# Side-chain swaps in a minibinder for an aminomethyltransferase domain

How can a small protein grip a surface where exposed backbone and hydrophobic side chains lie among charges of both signs? That is the problem posed by this site on an aminomethyltransferase C-terminal domain-containing protein from Gammaproteobacteria. Covering such a surface displaces water, so a binder must offer both a close fit and partners for the polar groups it buries.

Target sequence: MARKQTRKLVGFKLDAKSARPLEGHIVLSSSTQADCAITGNVTSCEYSSTLGANIGMAFVGIEQHDVGTKFPIRVDHGEVVMAEVVNLPFYDADNARQEVL

Starting minibinder, 80 residues: GRRRFIHVVRASPENEAKARQIAEEARREYGAILVSITRVSEDTLELVFEFASVNEAFMLVQDLGADPDFEALDMEPVRR

Predicted structure:
């Protein structure tokens, strides 16, 4: 089916000062192109006081899924924020009792 | 929970009827409910839909992008 495209579900982090995406905000192929493609979408994002950052989950394109890759999310009012792919789960390795979101 | 999304689409006036056909297909195939269509410029429509999940909302992005008469420009969640 031509409709389906392969996407990867990843965890991501954003700076605590960044605008926080909502479920449904889109992932873009590039932050610098006016005609960039929509490659995915945010499924969740919340502030983590334990990590001091906004953290979330998103479907991203194949070329955006490796840990450490930065990817743009378009949020309200046309603003673009840059998220970074991180390993799951979202917790301190020394305190492994907490799970992701 | 059901969520609403705004899909922003490049669509010329002559292709607006086709956009309604795509909306009807989406309703049949995955339960997308068209809430409203608003023309915001000569070539741009805003389509508000209600979906069971964000997955279906993204399927509509793909459906619109697959047709050469349209371009899916944006999808935004509607705040509650």
């Amino acid at each position: 089916m031509a409709r389906k495209q392969t996407r990867k579900l990843v965890g991501f982090k954003l700076d605590a000062k960044s605008a926080r995406p909502l479920e449904g905000h889109i992932v873009l192929s590039s932050s610098t192109q006016a005609d960039c493609a929509i490659t995915g979408n945010v499924t969740s994002c919340e502030y983590s006081s334990t990590l001091g950052a906004n953290i979330g989950m998103a479907f991203v394109g194949i070329e955006q899924h490796d840990v450490g890759t930065k990817f743009p999310i378009r949020v309200d009012h046309g603003e673009v924020v840059m998220a970074e792919v991180v390993n799951l789960p979202f917790y301190d390795a020394d305190n492994a009792r907490q799970e992701v979101l | 929970g059901r969520r609403r999304f705004i899909h922003v689409v490049r669509a010329s006036p002559e292709n607006e009827a086709k956009a309604r056909q795509i909306a009807e297909e989406a309703r049949r195939e995955y339960g997308a409910i068209l809430v409203s269509i608003t023309r915001v410029s000569e070539d741009t429509l805003e389509l508000v839909f209600e979906f069971a999940s964000v997955n279906e909302a993204f399927m509509l992005v793909q459906d619109l992008g697959a047709d050469p008469d349209f371009e899916a420009l944006d999808m935004e969640p509607v705040r509650r």

All structures here are computed, and every gain, loss or tie is likewise a calculated estimate with no measurement behind it. Each variant is built on and compared with the parent sequence, meaning the best design up to that point. Swaps are always in the binder.

## F58->E

What does F58->E do in the binder's second helix?

Prediction: It greatly diminishes binding. In the parent sequence, the ring rests against target R7, I38 and G40, whereas the variant has no reliable docked arrangement. Glutamate might seem a partner for arginine, but it probably cannot replace a broad, nonpolar face over isoleucine and glycine.

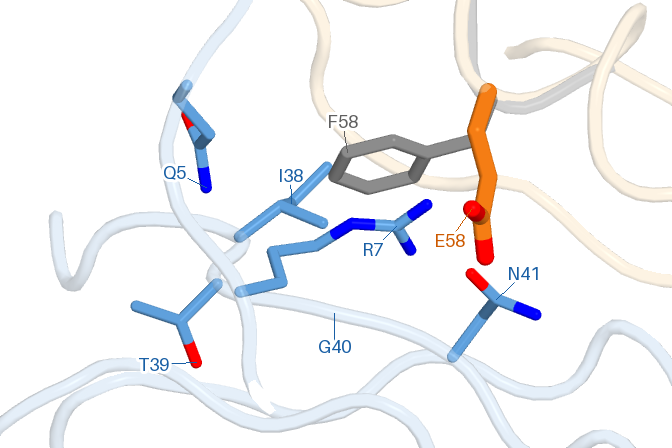
F58->E overlaid on the parent's pose near target R7, I38 and G40, with the old side chain gray, the new one orange and target residues blue. Each close-up shows one of several predicted models, with close polar atoms joined by dashes; only those that persist from model to model count as bonds in the text.

## F5->I + E29->Q + V54->L

How does the binder fare with F5->I + E29->Q + V54->L?

Prediction: It ranks far worse, and its placement becomes uncertain. Binder F5 originally grazes target E23 and G24, binder E29 forms a salt bridge with target R3, and binder V54 sits against target E23. Lost charge pairing or altered packing could be responsible.

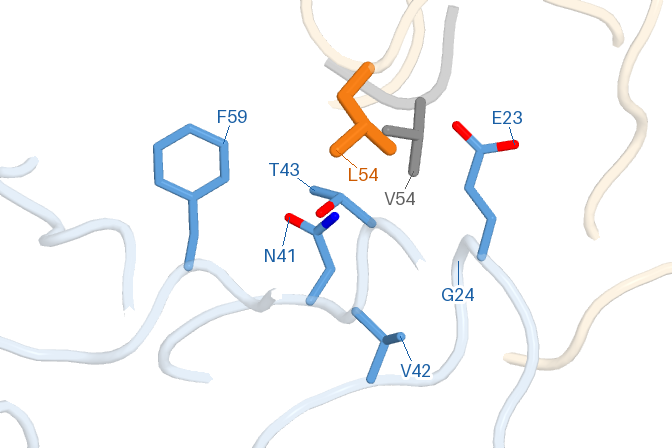
V54->L superimposed on the parent's pose near target E23, G24 and N41.

## Q62->R + A72->L

What follows from Q62->R + A72->L?

Prediction: This is a much poorer binder, with no dependable model of the complex. In the parent, Q62 on the second helix lies against target R3, and A72 on the fourth strand brushes target I38. Arginine may be repelled by the target's basic N-terminus, or leucine may lack room.

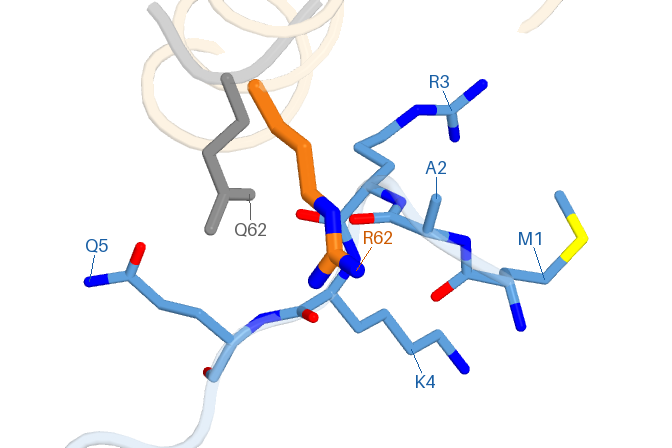
Q62->R placed on the parent's pose beside target R3, K4 and Q5.

## E29->Q + A72->H

What is the effect of E29->Q + A72->H?

Prediction: Binding is much weaker, and the model cannot settle on a position for the binder. Glutamine removes the charge that pairs the first helix with target R3, while histidine puts a polar ring near target I38. Neither is tested alone.

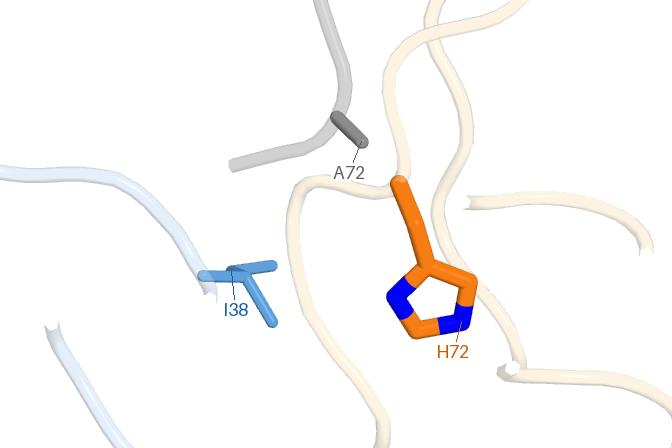
A72->H shown with target I38.

## Q62->N

How does the binder respond to Q62->N?

Prediction: It binds far worse. Asparagine keeps the amide but is one methylene shorter, and no convincing complex emerges. The parent's glutamine leans on target R3, so reach may matter here. Asparagine is also less favorable in a helix.

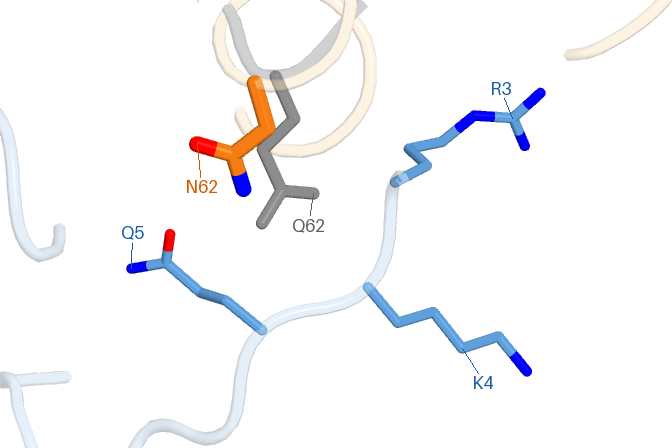
Q62->N overlaid on the parent's pose near target R3, K4 and Q5.

## N55->Y + D74->F + P77->S

Where does N55->Y + D74->F + P77->S leave the design?

Prediction: It ranks far below the parent and lacks a trustworthy docking. Binder N55 only skims target F59, but binder D74 forms a salt bridge with target R74, and binder P77 nestles against target L22, G24 and H25. Losing both the charge and the compact ring plausibly undermines the fourth strand's hold.

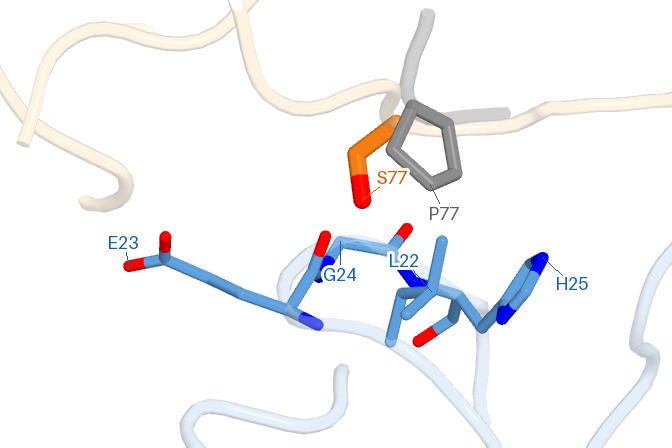
P77->S set on the parent's pose beside target L22, G24 and H25.

## F5->P + A72->S

What happens with F5->P + A72->S?

Prediction: The pair sharply diminishes binding and leaves the docking unresolved. The original residues make only glancing contact, F5 with target E23 and G24, and A72 with target I38. Proline lacks a backbone amide hydrogen, so damage to the binder's first strand is one possible cause.

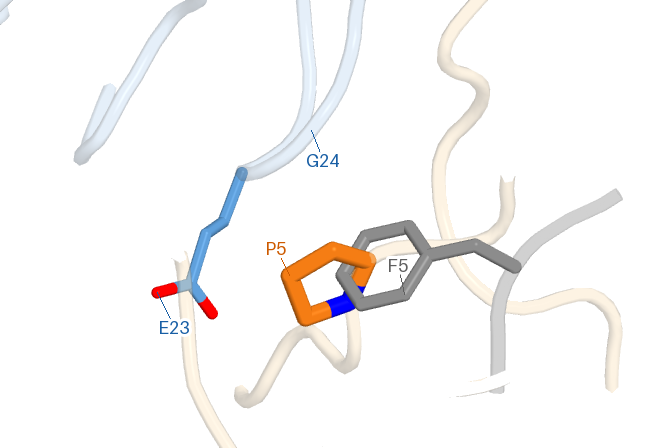
F5->P superimposed on the parent's pose near target E23 and G24.

## R3->K + A52->R

How does R3->K + A52->R compare with the parent?

Prediction: The pair boosts binding and becomes the parent sequence. On the binder's first strand, lysine keeps arginine's salt bridge to target E23 and also packs against that residue. Loop position 52 has no lasting target contact before or after. The snugger lysine may explain the gain, though an indirect effect of R52 remains possible.

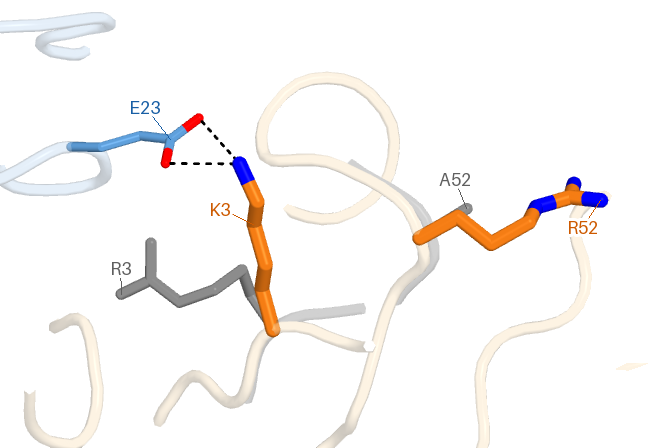
R3->K + A52->R shown with target E23.

## E76->F

What does E76->F bring to the fourth strand?

Prediction: It makes a better binder and is carried forward. The glutamate sits close to target D76, placing like charges together. Phenylalanine only brushes target G24 and H25, so relief of repulsion is a likelier explanation than new packing.

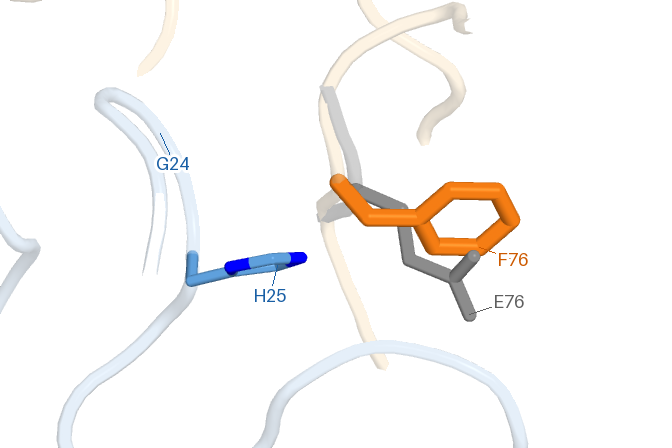
E76->F beside target G24 and H25.

## R52->S + V54->A

How does R52->S + V54->A rank?

Prediction: It ranks worse, so the parent stays. Binder position 52 still makes no sustained contact. Alanine at 54 keeps the packing against target E23 and adds a backbone hydrogen bond to it, while binder Y30 now meets target R3. These added contacts do not explain the decline.

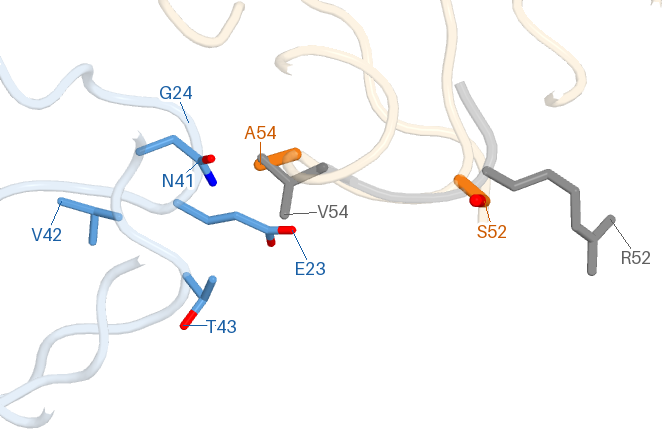
V54->A + R52->S shown with target E23, G24 and N41.

## D74->P

What comes of D74->P?

Prediction: The variant is a far weaker binder, with no credible bound geometry. Proline removes the salt bridge to target R74. It may also distort the strand beside binder L73, which makes a backbone hydrogen bond to the same arginine.

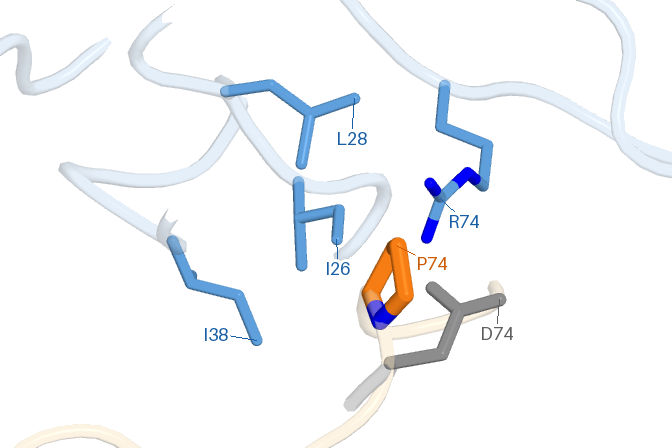
D74->P overlaid on the parent's pose near target I26, I38 and R74.

## F58->Y + R79->E

How is binding affected by F58->Y + R79->E?

Prediction: It is essentially unchanged, and the parent is retained. Tyrosine preserves the ring's packing on target R7, G40 and N41, gives up I38, and hydrogen bonds to the G40 backbone. Near the binder's end, glutamate loses R79's packing on target L22 and its salt bridge with target D76. The effects may cancel, or both may be small.

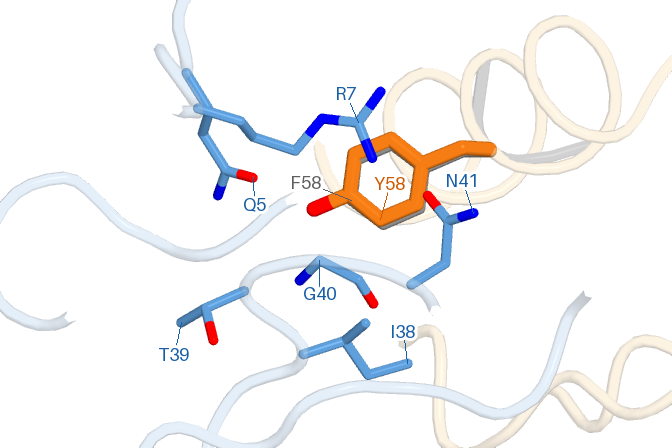
F58->Y among target R7, I38, G40 and N41.

## D67->N + F70->L + F76->R

What is the result of D67->N + F70->L + F76->R?

Prediction: This variant binds better and takes over as the parent sequence. Binder loop positions 67 and 70 make no persistent target contact in either form. Like phenylalanine, arginine at 76 grazes target G24 and H25, but it also just reaches target D76. Charge attraction could help, although no salt bridge appears and the loop swaps may contribute.

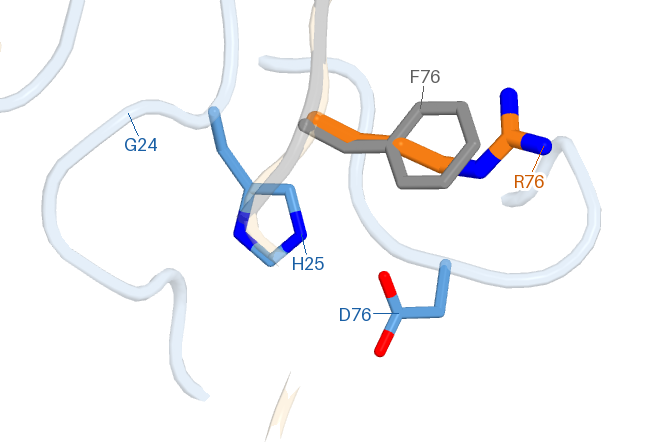
F76->R near target G24, H25 and D76.

## Q62->Y + M75->V

How does the design respond to Q62->Y + M75->V?

Prediction: It is a much poorer binder that cannot be placed with confidence. In the current parent, Q62 packs and hydrogen bonds with target K4, while M75 covers target G24 and I26. Tyrosine may be too bulky to copy the amide's contact, and valine may fall short of methionine's reach.

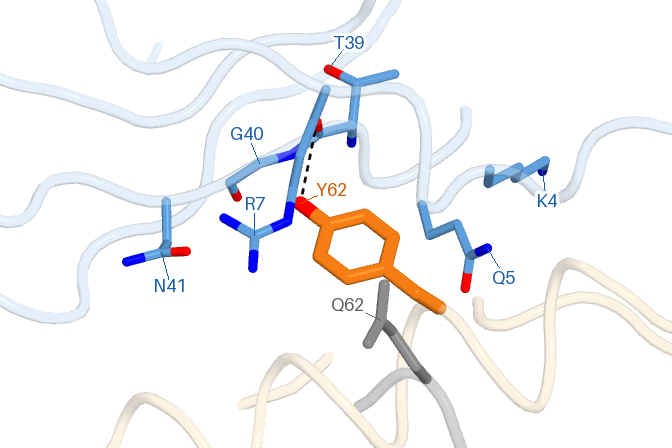
Q62->Y shown with target K4, Q5 and R7.

## M59->S + L73->A + R76->Y

What does M59->S + L73->A + R76->Y do?

Prediction: It ranks far worse. Serine loses methionine's faint contact with target K4. Alanine keeps the backbone hydrogen bond to target R74, and tyrosine still skims target G24 and H25 but no longer D76. Such modest differences hardly explain the drop, which might instead reflect looser packing within the binder.

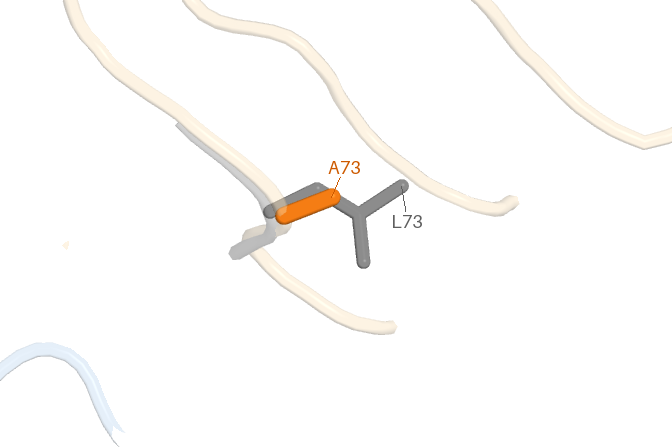
L73->A, with no target residue close enough to be drawn.

## F58->P + R76->Y

How does F58->P + R76->Y fare?

Prediction: Binding is greatly diminished, and no reliable complex forms in the model. Proline removes the ring lying across target R7, I38, G40 and N41 and may kink the helix. Tyrosine also removes the positive charge near target D76, so the cause is not isolated.

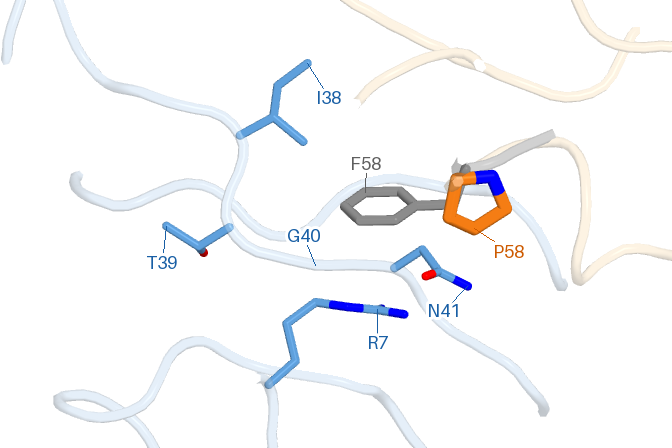
F58->P placed on the parent's pose near target R7, I38, G40 and N41.

## R52->A + V54->L + A72->F

What follows from R52->A + V54->L + A72->F?

Prediction: The variant binds far worse, with its position on the target in doubt. In the parent, R52 has no regular target contact, V54 rests on target E23, and A72 lightly meets target I38. Enlarging the last two could crowd the interface.

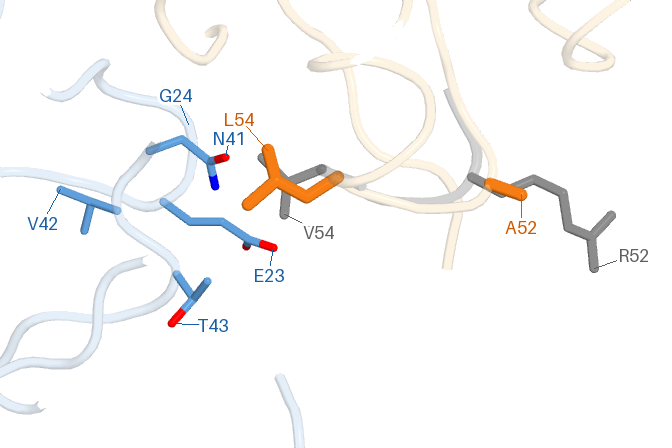
V54->L + R52->A shown with target E23, G24 and N41.

## The resulting design

Which sequence ranks best overall?

Prediction: The design carrying R3->K + A52->R + D67->N + F70->L + E76->R, the last reached through phenylalanine, is expected to be a far stronger binder than the start. Its interface is modelled with confidence.

Final sequence: GRKRFIHVVRASPENEAKARQIAEEARREYGAILVSITRVSEDTLELVFEFRSVNEAFMLVQDLGANPDLEALDMRPVRR

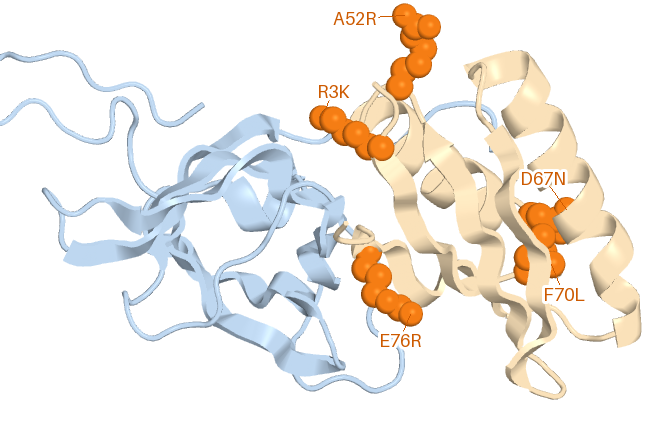
The whole final complex, with the target pale blue, the binder pale orange and side chains that differ from the start as orange spheres.

## What does this target want from a binder?

On the binder's second helix, the predictions favor an aromatic ring at 58 over target R7, G40 and N41, valine at 61 against target I38, and glutamine at 62 reaching target K4. Target E23 is met by lysine at binder position 3 and valine at 54.

Along the fourth strand, they favor the L73 backbone and an acidic D74 facing target R74, with nonpolar M75 and P77 covering target L22, G24, H25 and I26. Binder position 76 does better without a negative charge near target D76, and the best design has arginine there. Binder R79 rests on target L22, though a variant lacking it holds level.

The predictions argue against glutamate at binder position 58, shortening Q62, and proline in place of D74. Proline at 5 or 58 and larger side chains at 54 or 72 also accompany large predicted losses, but only alongside other swaps, so those cautions are less certain.